The starting design is a 67-residue minibinder that lays its third helix across a surface of loops and strands on a DUF1684 domain-containing protein from Reichenbachiella.

Target: MACEPKQSSVSYEDYIANHRKETHEFMNVSDDSPFVGVDSTISLNYYPVDQKFRVIATIKRIQNGGQLTLGTSDGVSRVYDKHALLEFEINEKPLQLLVLKGEKSEGLFLAFSDLTNDNTTYGGGRYINLNFSDQAEKITLDFNLAYNPYCEYNATYSCPLPPLENYLKVAIAAGEKLYK

Starting design: QPNPLPLTDEQMTPEVREAFELVDKLQKKGISKETTRKILRERYKDDPYLFLVAILHAIVIYKRNGQ

Co-folded model of the target and the binder:
């Protein structure tokens, strides 16, 4: 019944590797995958894990900020609630990102663009899903978890495009890269 | 046709409008998506914000036209 202590804790790199392994399994197995009907095993491409792109952000709640209309990849608009601003730094540069919430019981997410887009990463931007309580004042913002909209893989999807507020004027060399 | 990126009047600067018009013109002339991307990258090499706006617009315009 005695538990042996690990000689080291689960590393952050192992955490990300396990997350990527789960994503690989979902993409190849799930009926909800954008790759349903593809005859071969697929693999996604990622930047190496880089802890510099895992930052602590200060949460600034938006109470009466209203709604934001986003364009989508097929030209149809979608409406989102402005939920919060995340304030953070990368390489001592102050940055911010607008967190959005759909009108239904969707989770919180953000869509962002950065200087890697259309070079090493998808030109339509990337997403990060977030979850934080109403009481939270800070959150870990982890760009190593940034992922491609399904539109990168399958043109039949309609994917929201990042708002201008979320165009970052830095290179976010972390997370998912162009699929092919 | 309405602009595929629903921008506010403040966001729709003359420079953004010009970028949208350039993309529309290139697509109408039959310029490939890949060549358009290269043109935009050179045109906006000193303005990454305009480059990102132009690329997002191009994604929608080219998809609208079966590309």
């Amino acid at each position: 019944m005695a538990c042996e202590p690990k000689q080291s804790s689960v590393s952050y790199e192992d955490y990300i590797a396990n997350h990527r392994k789960e994503t690989h399994e979902f993409m190849n197995v799930s009926d909800d995958s954008p790759f349903v009907g593809v005859d071969s095993t697929i693999s996604l491409n990622y930047y190496p894990v880089d802890q510099k792109f895992r930052v602590i952000a200060t949460i600034k709640r938006i109470q009466n900020g209203g709604q934001l209309t986003l364009g989508t990849s097929d030209g149809v608009s979608r409406v989102y609630d402005k939920h919060a601003l995340l304030e953070f730094e990368i390489n001592e540069k102050p940055l911010q990102l607008l967190v959005l919430k759909g009108e239904k019981s969707e989770g919180l997410f953000l869509a962002f663009s950065d200087l890697t887009n259309d070079n090493t990463t998808y030109g339509g931007g990337r997403y990060i899903n977030l979850n934080f309580s109403d009481q939270a004042e800070k959150i870990t913002l982890d760009f190593n978890l940034a992922y491609n909209p399904y539109c990168e893989y399958n043109a039949t999807y309609s994917c929201p495009l990042p708002p201008l507020e979320n165009y970052l004027k830095v290179a976010i060399a972390a997370g998912e890269k162009l699929y092919k | 046709q309405p602009n595929p990126l629903p921008l506010t009047d403040e966001q729709m600067t003359p420079e953004v409008r010009e970028a949208f018009e350039l993309v529309d013109k290139l697509q109408k002339k039959g310029i490939s998506k890949e060549t358009t991307r290269k043109i935009l990258r050179e045109r906006y090499k000193d303005d990454p914000y305009l480059f990102l706006v132009a690329i997002l617009h191009a994604i929608v315009i080219y998809k609208r036209n079966g590309q």

Along that helix, the binder's Y49, L52, V53 and L56 cover a patch around the target's L161, L164 and Y167, while K63 hydrogen-bonds to the target's backbone. From the second helix, R37 and R41 form salt bridges with target D118, and P6, in the binder's N-terminal loop, rests on the target's T69–G71 strand. Every verdict on binding, like every structure, is computed rather than measured.

Is K63→W predicted to raise affinity? No, modelled affinity falls sharply. The lysine lies against target D74 and hydrogen-bonds to the backbone of A155 and Y157, whereas the tryptophan design cannot be placed reliably. A bulky ring probably cannot replace a flexible, charged donor in this polar spot.

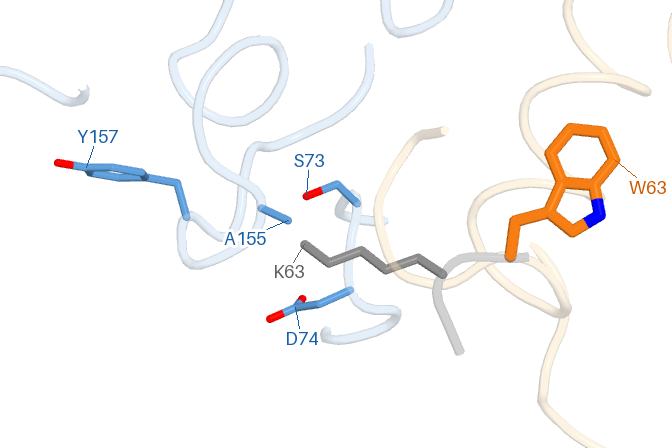
K63→W near target S73, D74, A155 and Y157, with the old side chain gray, the new one orange and target residues blue. Only one of the repeated predictions is pictured each time, with dashes for its possible hydrogen bonds; the text counts only contacts that most of the models share.

Does L5→R + L52→F + V53→M undermine what the current lead, still the starting design, does well? Yes, predicted binding weakens. Beforehand, L5 grazes target L161, L52 meets S113, D114 and Y167, and V53 meets L164 and Y167. The new pose is uncertain, and no one edit can be blamed.

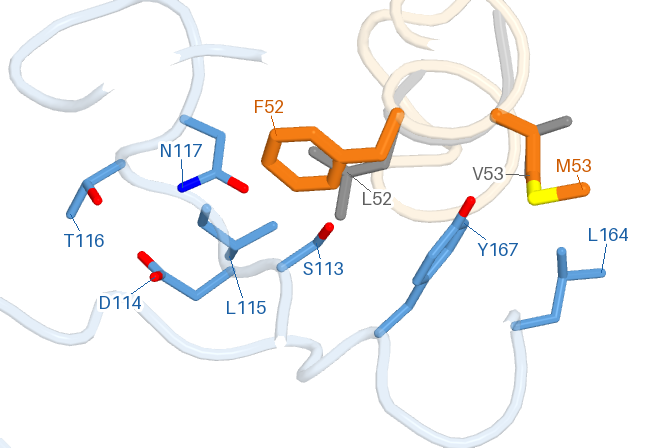
L52→F + V53→M laid onto the earlier pose, near target S113, D114, L164 and Y167.

How would binding shift if the binder took on Q11→D? It is predicted to weaken greatly. This loop glutamine rests against target L164, and with aspartate no dependable pose emerges. The shorter, negative side chain may suit L164 poorly and repel the neighbouring E165.

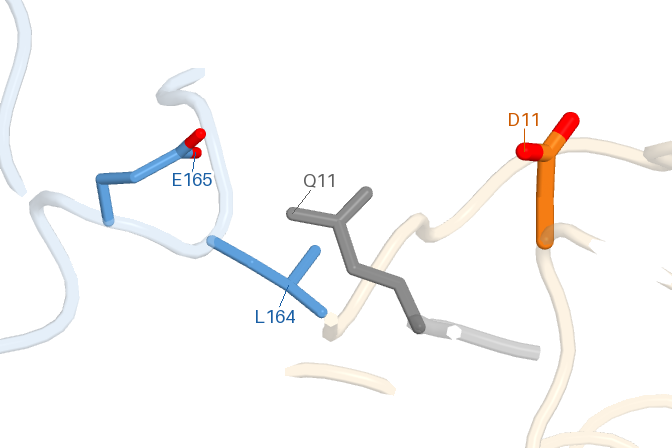
Q11→D laid onto the earlier pose, beside target L164 and E165.

Is P4→K an edit that gains affinity? Yes, predicted affinity improves greatly, and this design becomes the current lead. The proline only brushes target G71, and the lysine holds no lasting contact. Elsewhere, binder I59 gains target S73 and L161, while V60 loses S73 and K63 loses its bond to Y157. These contacts do not explain so large a gain.

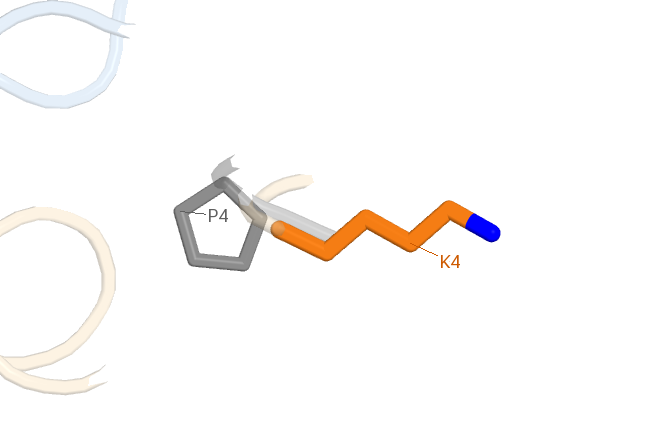
P4→K, with no target residue close enough to be drawn.

Does R41→Q + I55→F + R64→M undercut the current lead? Yes, computed binding is far weaker, and the binder has no trustworthy placement. Before the edits, R41 makes a salt bridge and a hydrogen bond with target D118, I55 sits against D118 and G123, and R64 touches A155. Losing the charge pair is a plausible cause, though it is not tested alone.

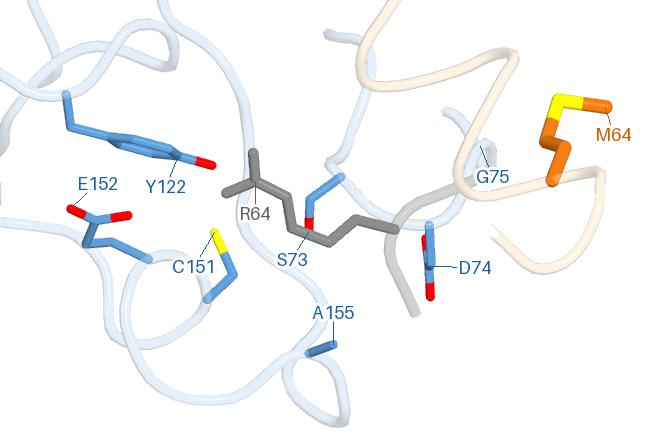
R64→M laid onto the earlier pose, near target S73, D74, E152 and A155.

What would happen to binding with P6→Y + L40→M + L52→I? It is expected to strengthen, and all three edits join the current lead. The tyrosine keeps proline's contacts with target T69, L70 and G71, extends to V76 and S77, and hydrogen-bonds to the backbone of G75. Next door, binder L5 gains a backbone-to-backbone hydrogen bond with G71.

Binder position 40 has no steady contact either way, and I52 keeps target Y167 but gives up S113. Binder I59 trades L161 for Y122, and V60 regains S73. The tyrosine looks influential, but this design cannot separate the edits.

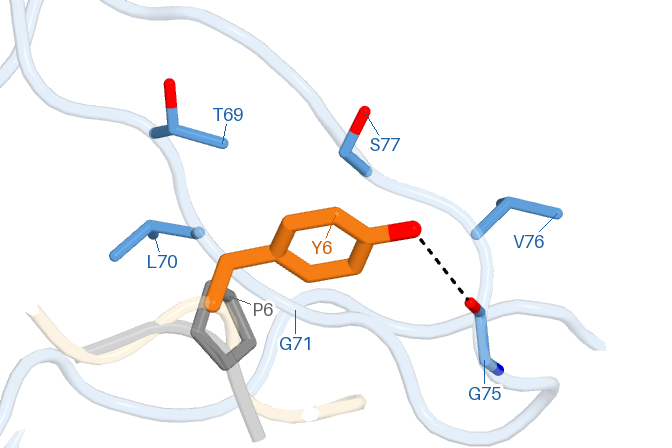
P6→Y beside target T69–G71 and G75–S77.

Does L7→P + Q11→D + Y49→F bring a gain in affinity? No, it greatly reduces predicted affinity. P7 keeps leucine's contact with target L164 and adds E165, but D11 loses both L164 and the hydrogen bond that Q11 makes to E165 in the current lead. F49 stays on Y167 while exchanging L164 for K169. The pose shifts, breaking the bond from binder L5 to target G71 and taking Y6 off T69 and L70. Q11→D is a suspect, having already fared badly alone.

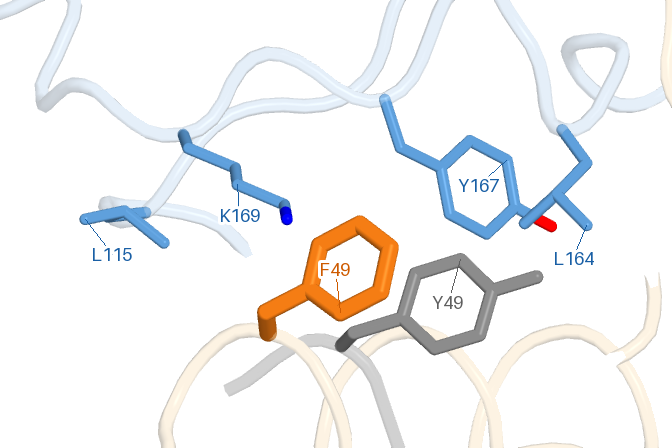
Y49→F among target L115, L164, Y167 and K169.

Does Y6→G erode what the current lead does well? Yes, modelled binding weakens. Glycine only skims target T69 and G71, without the ring's broad packing or the hydrogen bond to G75. Because this edit stands alone, it shows that the tyrosine itself contributes to the prediction.

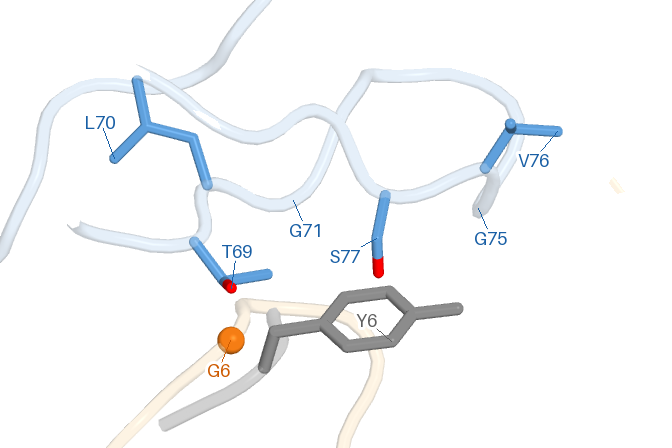
Y6→G next to target T69–G71 and G75–S77.

How would binding respond to Y6→L + Y49→L? It is predicted to weaken sharply. L6 still reaches target T69, G71 and S77, but not L70, V76 or the G75 backbone, and L49 swaps L164 for K169. The hydrogen bonds from binder L5 to G71 and from Q11 to E165 disappear, and V53 leaves L164. New packing by binder V53 and L56 on target Y167 apparently does not compensate.

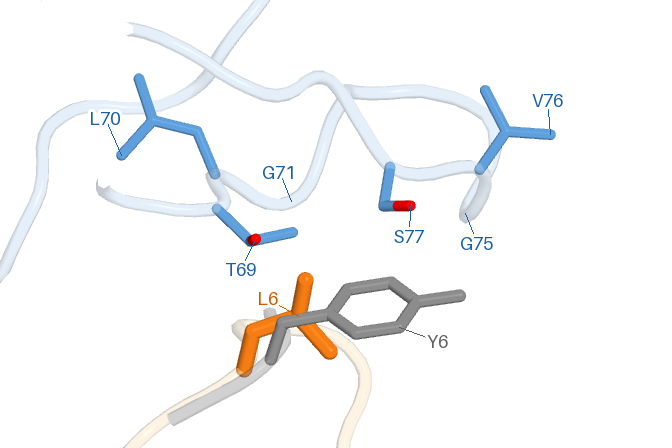
Y6→L alongside target T69–G71 and G75–S77.

Is A58→V + R64→I an affinity-raising pair? Yes, computed affinity improves, and both edits pass into the current lead. Position 58 on the third helix has no stable target contact before or after. Where R64 only grazes target D74 and G75, I64 settles against D74, and binder I59 exchanges S73 for G123. Closer packing at the helix end may help, but either edit could be responsible.

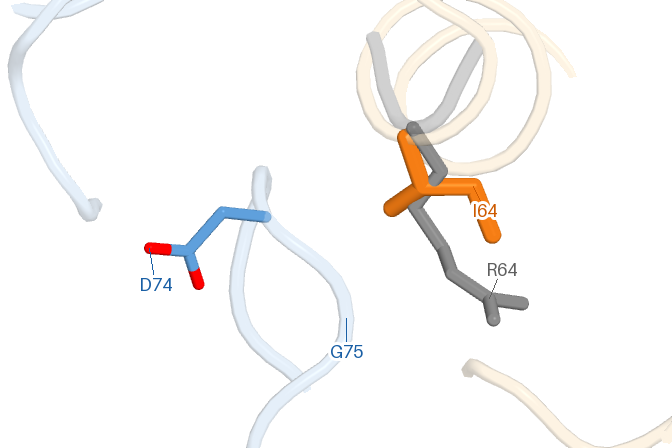
R64→I beside target D74 and G75.

Does L5→H + F51→L undermine the current lead's hold on the target? Yes, severely, according to the prediction. H5 loses the backbone bond to target G71 and merely brushes T69 and S77, while binder Y6 slips off V76. The smaller L51 also loses phenylalanine's contact with D118. Both the loop and the helix give something up, so the cause cannot be assigned.

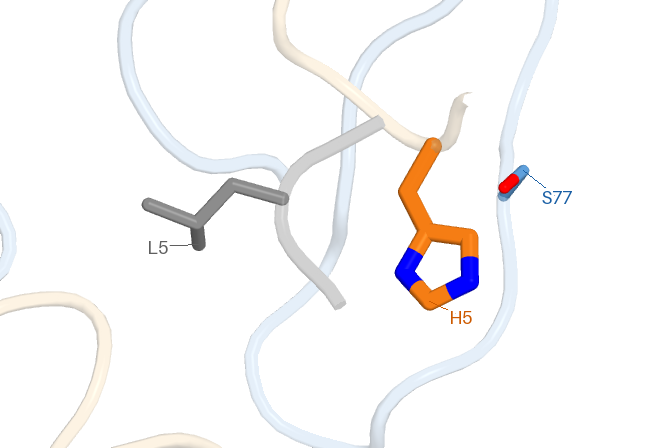
L5→H near target S77, with the old binder laid onto the new pose.

Which way would binding move with Q11→Y + I52→Y? It is expected to weaken. Y11 preserves glutamine's contacts with target L164 and E165. Y52 keeps Y167, adds packing on S113 and N117, and hydrogen-bonds to S113. Yet binder Y6 loses T69, L70 and V76, which suggests that a local gain can cost more at another part of the interface.

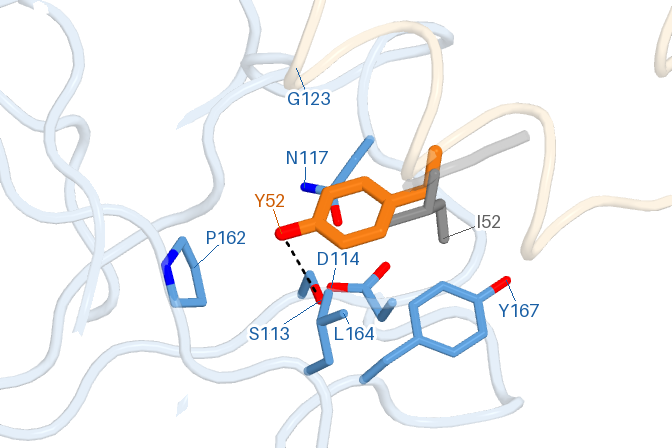
I52→Y among target residues including S113, N117 and Y167.

Is Y6→T + I52→M a gain for affinity? No, predicted affinity drops steeply. M52 adds target S113 and L164 to isoleucine's contact with Y167. T6 hydrogen-bonds to the backbone of T69 and G71 but no longer reaches G75–S77, and binder L5 loses its bond to G71. Extra helix packing seems unable to offset the changes in the loop.

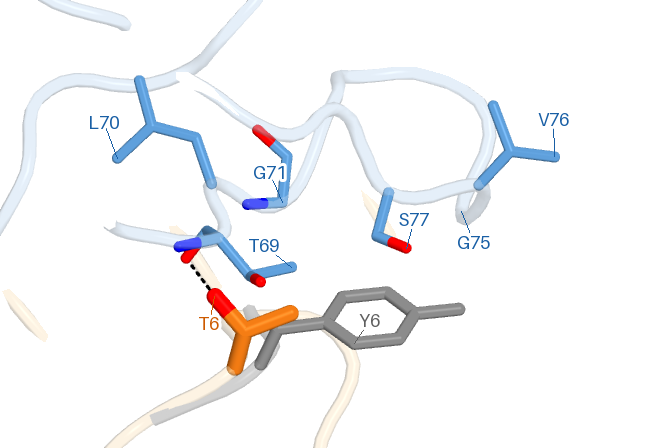
Y6→T near target T69–G71 and G75–S77.

Does L5→I + Q11→V + K63→Y compromise the current lead? Yes, modelled binding is far weaker, with no reliable pose. Each replaced residue makes hydrogen bonds to the target: L5 through its backbone to G71, Q11 to E165, and K63 to S73, A155 and Y157. The result echoes the single edits at positions 11 and 63, without revealing each edit's share.

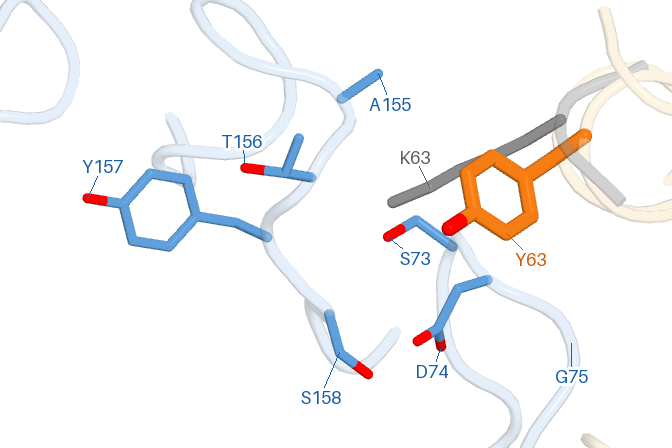
K63→Y near target S73, D74, A155 and Y157.

How would binding shift with Y6→T by itself? It is predicted to weaken greatly, so this edit needs no help from I52→M to do harm. Threonine again bonds to the backbone of target T69 and G71 and leaves G75–S77 uncovered. Binder I52 gains N117, but L5 loses its bond to G71. Glycine at position 6 spares that bond and costs less, suggesting that threonine both removes the ring and disturbs the loop's pairing with the strand.

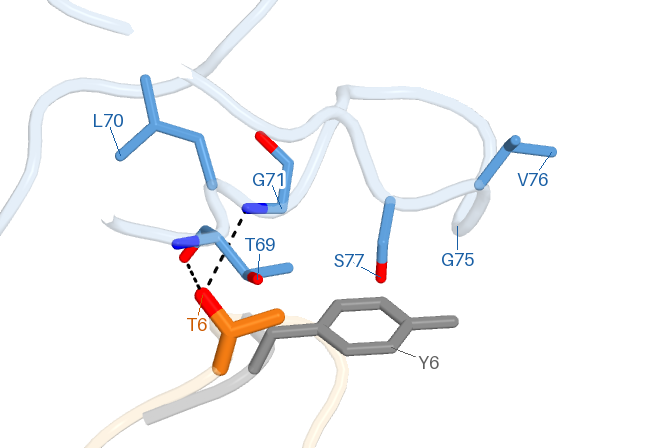
Y6→T as a single edit, beside target T69–G71 and G75–S77.

The best design overall carries P4→K + P6→Y + L40→M + L52→I + A58→V + R64→I. It is predicted to bind far better than the starting design, and its interface is modelled with confidence.

Final design: QPNKLYLTDEQMTPEVREAFELVDKLQKKGISKETTRKIMRERYKDDPYLFIVAILHVIVIYKINGQ

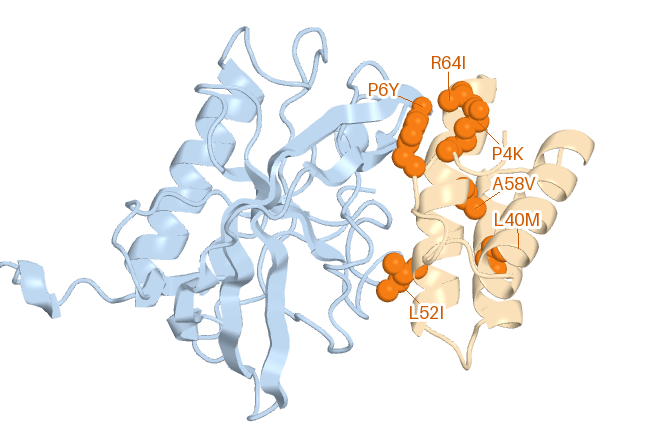
The final complex, with the target pale blue, the binder pale orange and side chains that differ from the start as orange spheres.

Against this target, the predictions favor a binder loop that lies closely along the T69–G71 strand. That means tyrosine at position 6, reaching across to target G75–S77, and a backbone hydrogen bond from L5 to G71. Lysine is preferred to proline at position 4, for reasons the contacts leave open, and a neutral hydrogen-bonding glutamine at position 11 suits target L164 and E165.

On the helices, the favored designs keep R37 and R41 paired with target D118, and K63 bonded to S73, A155 and Y157. Largely nonpolar side chains at binder positions 49, 52, 53 and 56 cover target L161, L164 and Y167, while F51, I55 and I59 pack around D118 and G123, and V60 and I64 meet S73 and D74. Of these helix positions, only 63 is tested alone.

The predictions argue against tryptophan at 63, aspartate at 11, and glycine or threonine at 6. More tentatively, they disfavor aromatic rings at 52, and any added contact that comes at the expense of the loop's fit against the strand.